Researcher: The target is mycothiol acetyltransferase from Micrococcales: MALRWSTLDNDAVPAWAELTNLLAKVDRTEEYYEPEDLAEELGEPGFDPALDSIAVWDGDTLVAYSQLRVSLALTYEGTARAMIGGGVHPDWRGQGIATRMFDEMEPRGRALAAERHPGEPFELRASGGLETDPVRPLLTERGYEIVRYFTAMQRPLPGDPLPEVTDPRVGPVTPELAEPLRLAHNEAFASHWGSAPQEPEQWAKGMEARSLRVATSRVAVQDGVVLAYVITAQWVDRELYISIVGTRPSARGQGLARQVLTASLTAAAATGEYDLVELDVDSINPTGAGRLYESVGFTPVRTTATFAKLDGAG

The starting minibinder is: MYFLSDQQMRKFRHKLIRRMRKKGFSEEIRKIVRRMLYQMNDFEMYQFMRRYQRSDNLKALVADLMDEFQ

Predicted structure:
């Protein structure tokens, strides 16, 4: 049966929503969308569906789609990114549909990046999904490499016994520590790719957020200086989220991150309000990236990867 | 250290705009916010996502974002 190759438009939206939600279930992307979400996405700045999308039909069934985006912003390092997304209906895989979609989207991505960000370096990016995702061999064959892993981790509460917190510098977050925390955060992430310092007013607003759980947040403090910290939040009933764990460079290698993390989990368990704690960790190499968190009872529950053609310099 | 995938950024943009739509924000305001989100790089999106996850007051969050964009 001949497939019809077209682009995404408003008429495609119901079928596009069905396909995306099927892929979320089958490929465990956790990307569930309403038709109205996708209709609004068609009008995003910098996205021209007539040039930047593909829709593949078998009769009235949408069997594949692709989107290309080149963001309006460069990365912090001044690099343009051409992001290729999409998917193929499971029953139509293995027929070269994804290969053709990449054959069309990669040249378009290069052209749009050069037009929008003339003279800047660029790279092509695509999601590699879970480790077993069938797109990964295709991306590797096309010269993409993994540039980042994203691992979601969970720990039950009360869970296994936690070790004792032994460092006397570890204690609760108090209102007076908001500015010392900002300074520690800005230093801890100063060398992080793409980071920028948080300003006092912006930080203070974040510290007043209703979702913030100060009672389960912890710091290590010496002479009024925050050396390490764990900030927690909640937006799901009976689940706590660890928003950030940080340690000043000068204080690393002392086990302080583990001490403040253990203190946070101990406090959370003592409340009786939580059945689960979650966090996300990103890394260049997933082996060992979660070792700190595993040492206090977290386990990985899903790991995805982003692929890129490095230096995009074709 | 942290880094958002392109998939995570797309997912977040949809989640925020959907919540705005269901709370009755006008199409004009949703377009302005969508433009702001699309202009963010991955670190800026991560910082904003954390503010959003910590906020129970969507109107105040959107107002702050629009003031900062000016």
């Amino acid at each position: 049966m001949a497939l019809r190759w077209s682009t995404l438009d408003n008429d495609a939206v119901p079928a596009w929503a069905e396909l995306t939600n099927l892929l979320a279930k089958v490929d465990r992307t956790e990307e569930y969308y309403e038709p109205e979400d996708l209709a609004e996405e068609l009008g995003e700045p910098g996205f021209d569906p007539a040039l930047d999308s593909i829709a593949v039909w078998d009769g009235d069934t949408l069997v594949a789609y692709s989107q290309l985006r080149v963001s309006l912003a460069l990365t912090y390092e001044g690099t343009a990114r051409a992001m290729i997304g999409g998917g193929v209906h499971p029953d139509w895989r293995g027929q070269g549909i994804a290969t053709r979609m990449f054959d069309e989207m990669e040249p378009r991505g290069r052209a749009l990046a050069a037009e929008r960000h003339p003279g800047e370096p660029f790279e092509l990016r695509a999601s590699g999904g879970l480790e077993t995702d069938p797109v990964r061999p295709l991306l590797t064959e096309r010269g993409y490499e993994i540039v980042r892993y994203f691992t979601a981790m969970q720990r039950p509460l009360p869970g296994d016994p936690l070790p004792e917190v032994t460092d006397p510098r570890v204690g609760p977050v108090t209102p007076e520590l908001a500015e010392p925390l900002r300074l520690a955060h800005n230093e801890a992430f100063a060398s992080h790719w793409g980071s920028a310092p948080q300003e006092p007013e912006q930080w203070a607003k974040g510290m007043e957020a209703r979702s913030l759980r100060v009672a389960t947040s912890r710091v290590a403090v010496q002479d009024g200086v925050v050396l390490a910290y764990v900030i927690t939040a909640q937006w799901v009933d009976r689940e706590l989220y660890i928003s950030i764990v940080g340690t000043r460079p000068s204080a690393r290698g002392q086990g302080l991150a583990r001490q403040v993390l253990t203190a946070s989990l101990t406090a959370a368990a003592a409340t009786g309000e939580y059945d689960l704690v979650e966090l996300d960790v990103d890394s260049i190499n997933p082996t060992g990236a979660g070792r700190l968190y595993e040492s206090v009872g977290f386990t990985p529950v899903r790991t995805t990867a982003t692929f890129a053609k490095l230096d995009g310099a074709g | 250290m942290y880094f958002l995938s392109d998939q995570q950024m797309r997912k977040f943009r949809h989640k925020l705009i959907r919540r705005m739509r269901k709370k009755g924000f006008s199409e004009e305001i949703r377009k302005i916010v969508r433009r702001m989100l699309y202009q963010m790089n991955d670190f800026e999106m991560y910082q904003f996502m954390r503010r959003y996850q910590r906020s129970d007051n969507l109107k105040a969050l959107v107002a702050d974002l629009m003031d900062e964009f000016q």

Modeller: All structures and binding effects here come from computation, not measurement.

Researcher: What does R30Q/R34L do to the binder?

Modeller: It probably diminishes predicted binding, so the starting design remains the incumbent. Both helix 2 arginines form salt bridges with target E40, and R34 also pairs with target E44. Neither replacement keeps a lasting contact, suggesting that this acidic patch favors positive partners.

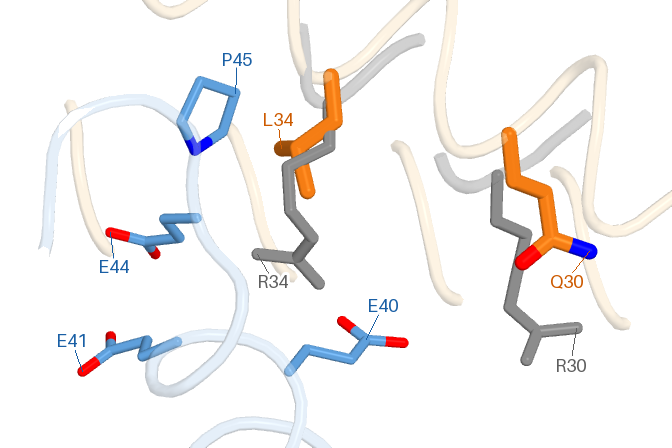
R30Q/R34L near target E40 and E44, with old side chains gray, new ones orange and target residues blue. Each close-up shows one of several predicted models, with close polar atoms joined by dashes; the text counts only contacts that most of the models share.

Researcher: And K11Q/H14T/Y38Q?

Modeller: This variant outperforms the start in silico and becomes the incumbent. Q11 trades a salt bridge with target E30 for a hydrogen bond to target Y33. The smaller T14 preserves histidine's hydrogen bond to target E41, while Q38 adds one to target E44. The new polar contacts may help, but no mutation can be credited individually.

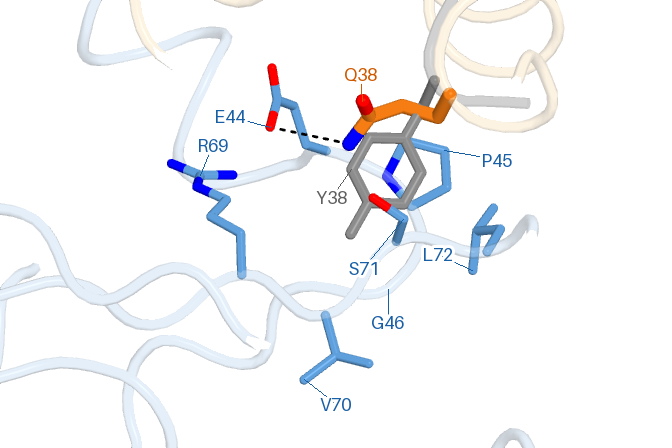
Y38Q beside target E44, P45 and L72.

Researcher: How does Q38G/R50M/Q53R fare?

Modeller: Predicted binding is essentially unchanged, and the incumbent stays. G38 loses the hydrogen bond to target E44, M50 rests against target S243 instead of I244, and R53 still lies against target W235. These positions appear fairly tolerant.

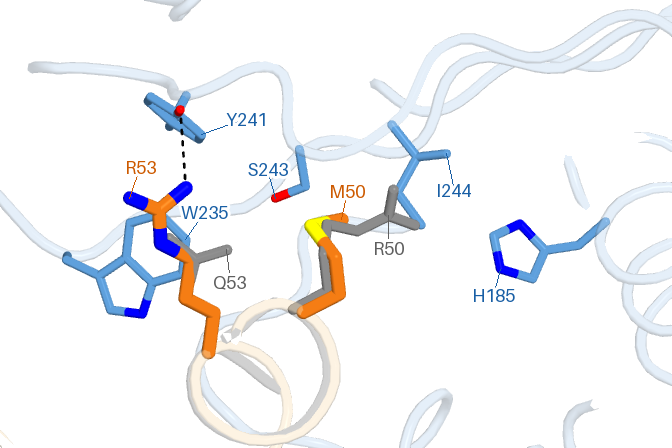
R50M/Q53R near target W235, S243 and I244.

Researcher: What about R34Y/Q38Y/R54F?

Modeller: It underperforms severely in silico. Aromatics replace R34 and Q38, both polar partners of target E44, and R54, which only grazes the target. The variant cannot be placed reliably on the target, so there are no new contacts to explain the loss.

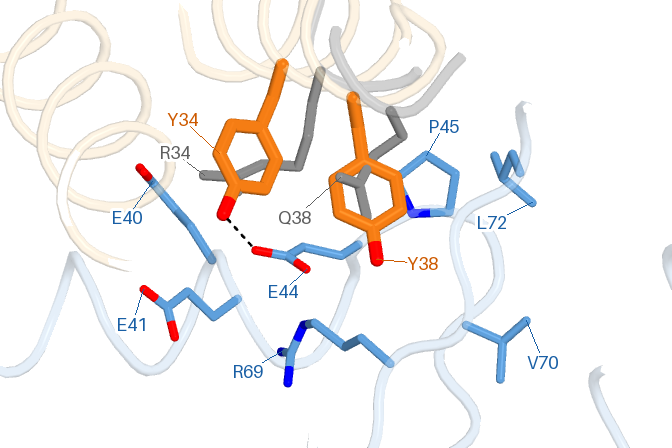
R34Y/Q38Y with target E40, E44 and P45.

Researcher: What happens with R10F/Q38Y?

Modeller: The pair is predicted to diminish binding greatly. In helix 1, R10 forms a salt bridge with target E41 and a hydrogen bond to target Y33; phenylalanine touches both but can make neither bond. Y38 still hydrogen-bonds to target E44, making R10F the likelier cause, though it is not isolated.

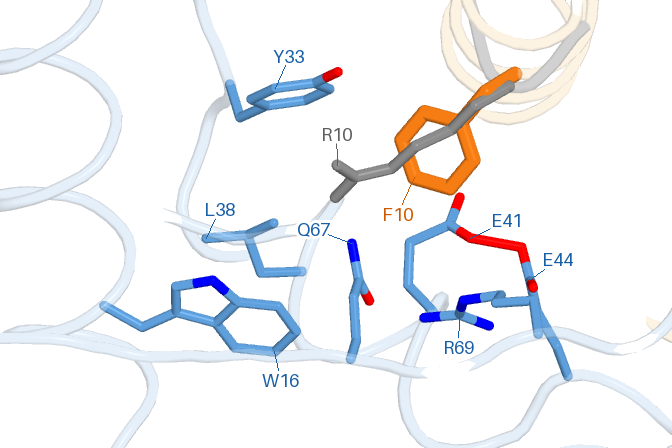
R10F among target Y33, E41 and R69.

Researcher: And D6N/N41T/R50N?

Modeller: This underperforms the incumbent by a wide margin in silico. Neutral N6 loses aspartate's salt bridge with target R81, T41 in the loop slips away from target T75 and Y76, and the shorter N50 no longer reaches target I244. Any of these losses could contribute.

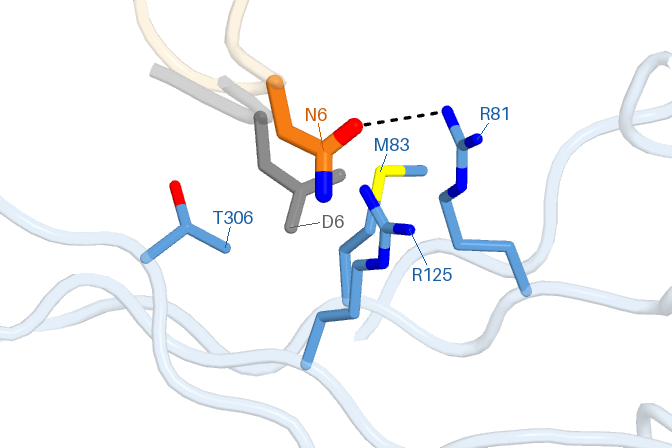
D6N beside target R81, M83 and R125.

Researcher: How about Y2E/Q38F/Q53H?

Modeller: It roughly ties in silico and is not kept. E2 touches target F189 and bonds through its backbone to target D282. F38 swaps a hydrogen bond with target E44 for packing, while H53 retains the bonds to target S211 and W235, which use its backbone and need no particular side chain.

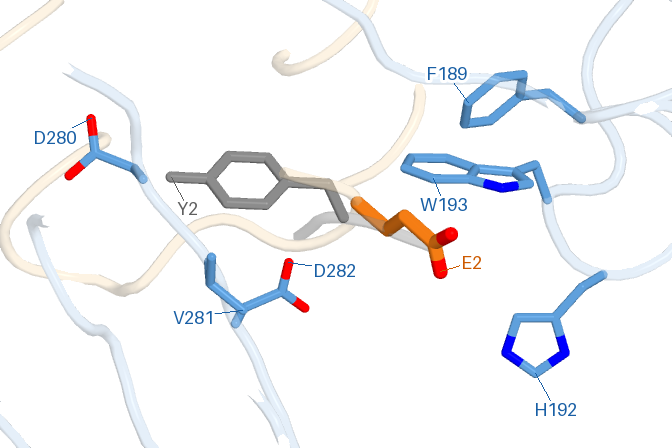
Y2E near target F189 and D282.

Researcher: What comes of M9E/R35N/F43Y?

Modeller: It is predicted to boost binding and takes over as incumbent. Where methionine only brushes target R81, E9 forms a salt bridge, although binder D42 loses its own with that arginine. In helix 3, Y43 keeps a ring against target Y76 and adds a hydrogen bond to target S195. N35 touches target P45 as arginine does. Better polar pairing plausibly explains the joint gain.

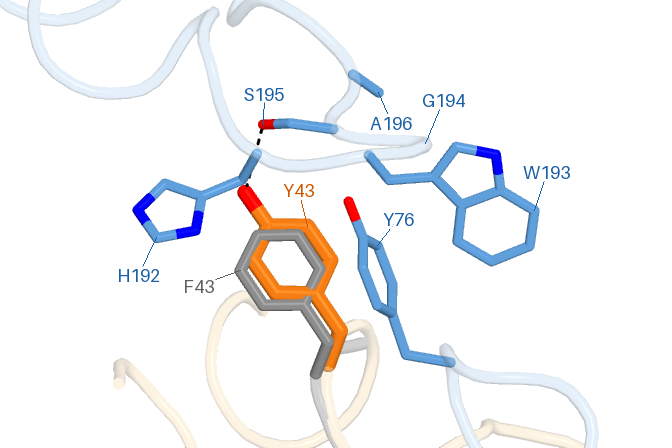
F43Y beside target Y76, G194 and S195.

Researcher: And R10V/R18N/D64E?

Modeller: That variant underperforms in silico, and the binder shifts position. V10 cannot pair with target E41. N18 hydrogen-bonds to target D37 but loses the salt bridges to it and target E34. E64 exchanges a salt bridge with target K205 for a bond to the backbone of target S211. The new contacts apparently fail to replace the charge pairs.

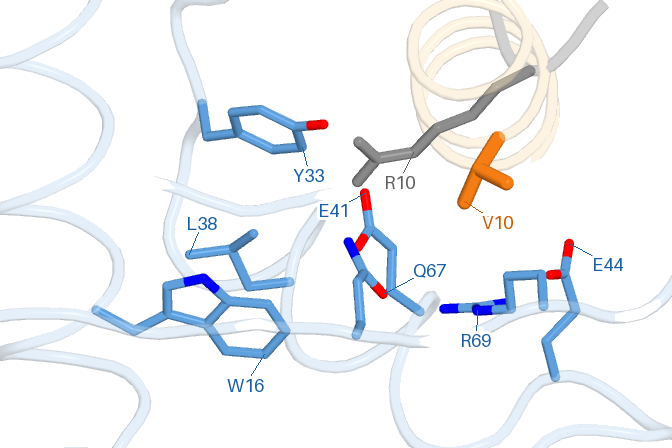
R10V among target Y33, E41 and R69.

Researcher: What does R18L/Q47F/R54N do?

Modeller: It is predicted to diminish binding. L18 puts a hydrocarbon against target E36, D37 and E40, likely a poor substitute for arginine's salt bridges. F47 gains packing against target H185 and W193, while position 54 remains peripheral.

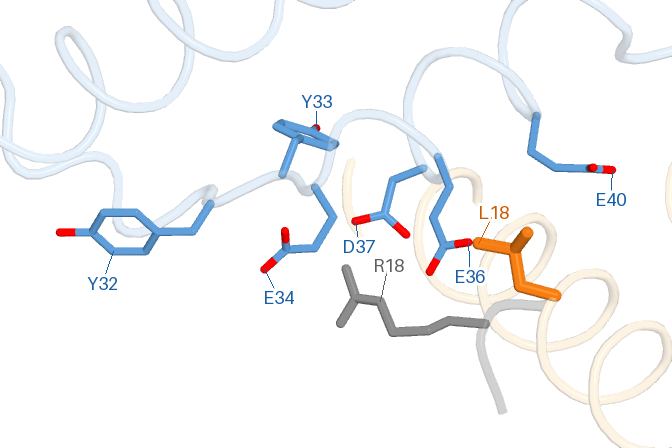
R18L near target E34, E36, D37 and E40.

Researcher: And R18H/R30N/R54Y?

Modeller: In silico, it underperforms heavily. H18 offers target D37 only a hydrogen bond, N30 loses the salt bridge to target E40, and Y54 merely skims the surface. Removing positive charge opposite the acidic patch is again a plausible cause.

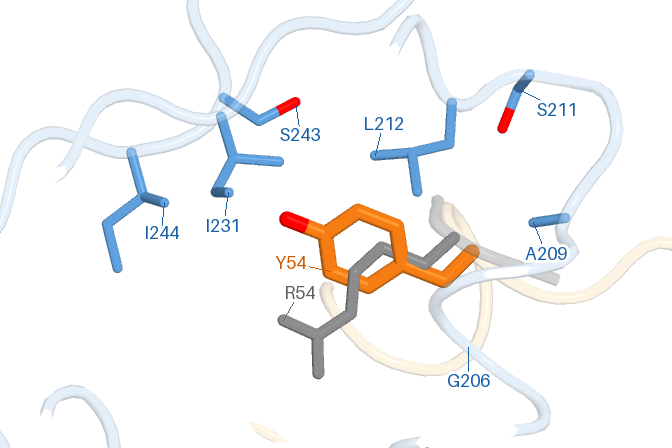
R54Y near target A209, S211 and I244.

Researcher: How does Q38K/M40F/N41L compare?

Modeller: It is expected to diminish binding sharply. K38 gains a salt bridge with target E44 but approaches the positive target R69. Neither F40 nor L41 holds onto the target, so N41's contact with target T75 disappears, and binder Y43 loses target S195. Charge repulsion, a disturbed binder loop or both may be responsible.

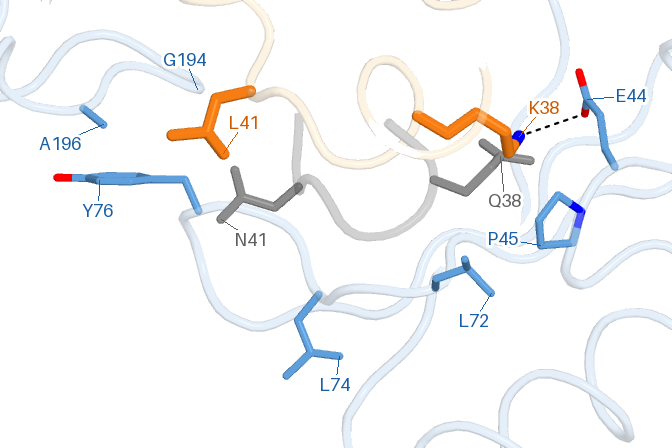
Q38K/N41L with target E44, L72 and Y76.

Researcher: What about I32A/Q53H?

Modeller: Predicted binding holds about level, leaving the incumbent in place. Position 32 has no persistent target contact either way. H53 stays against target W235, and losing its backbone hydrogen bonds carries no evident cost.

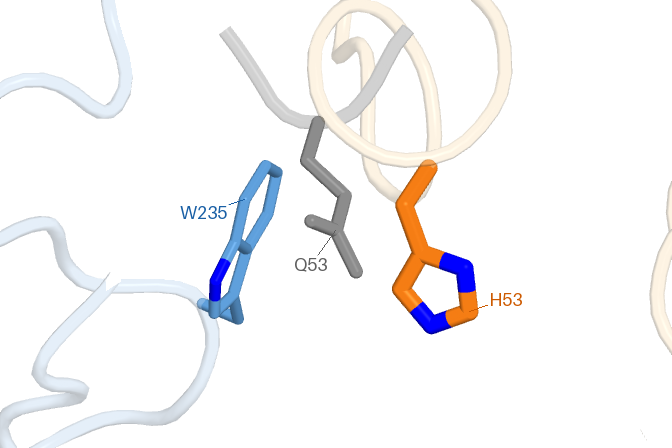
Q53H beside target W235.

Researcher: And F3H/Q11F?

Modeller: This outperforms the incumbent in silico and replaces it. F3 makes only glancing contact, whereas H3 nestles against target R148 and hydrogen-bonds to target W193 and D282, suggesting that a polar ring suits this site. F11 gives up a hydrogen bond to target Y33 and packs against it instead. Either mutation, or both, could supply the gain.

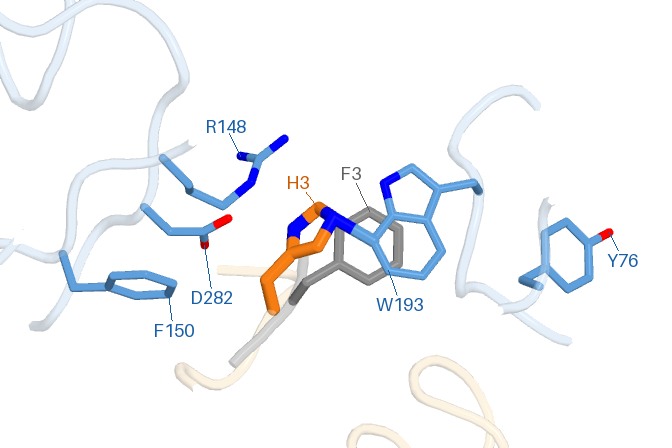
F3H among target R148, W193 and D282.

Researcher: What follows from H3E/Q7L/Q47Y?

Modeller: These are predicted to diminish binding greatly. E3 pairs with target R148 but loses histidine's hydrogen bonds and brings negative charge near target D282. L7 forfeits a hydrogen bond to target S127, and Y47 one to the backbone of target G194. Lost bonds and repulsion probably outweigh the added salt bridge.

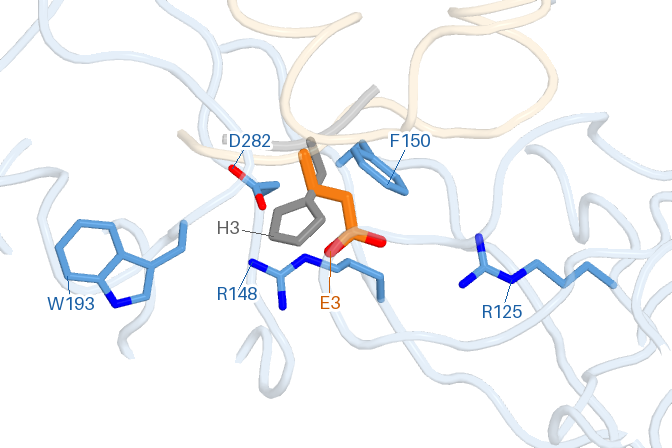
H3E among target R148, W193 and D282.

Researcher: How does Y2S/Q39N fare?

Modeller: It performs about equally in silico and is not adopted. S2 abandons tyrosine's packing against target F189 and H192 for target D280 and V281, still bonding to target D282. N39 settles against target L72. These exchanges may balance out.

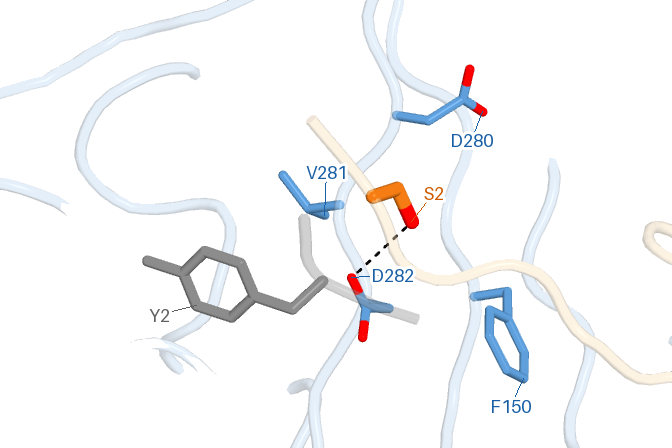
Y2S near target D280, V281 and D282, with the old binder laid onto the new pose.

Researcher: Which design is best overall?

Modeller: The incumbent carrying F3H/M9E/K11F/H14T/R35N/Y38Q/F43Y, which far outperforms the start in silico and has a confidently predicted interface. Its sequence is: MYHLSDQQERFFRTKLIRRMRKKGFSEEIRKIVRNMLQQMNDYEMYQFMRRYQRSDNLKALVADLMDEFQ

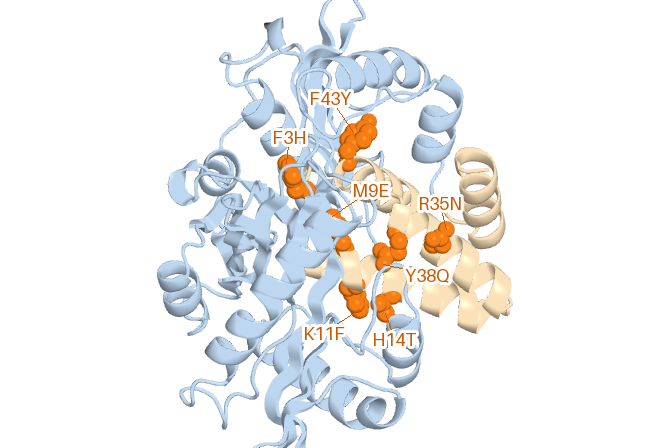
The whole final complex, with the target pale blue, the binder pale orange and side chains that differ from the start as orange spheres.

Researcher: What does this target want from a binder?

Modeller: The predictions favor arginines at binder positions 10, 18, 30 and 34, facing the target's acidic E34, D37, E40, E41 and E44. Opposite the target's basic R81 and R125, they favor acidic binder residues, D6 and E9.

Elsewhere, they favor side chains that combine packing with hydrogen bonding: H3 by target W193 and D282, T14 by target E41, and Y43 along the target loop around S195. The best design also has aromatic F11 against target Y33 and keeps the amides Q7, N41 and Q47. Binder positions 2 and 53 appear more forgiving, as does 38 in some combinations.

Because the mutations come in groups, these individual preferences are inferences. Taken together, the predictions argue against stripping arginines from the acidic patch, making the binder loop at 40 and 41 more hydrophobic, or adding a salt bridge that also places like charges together, as beside target R69 or D282.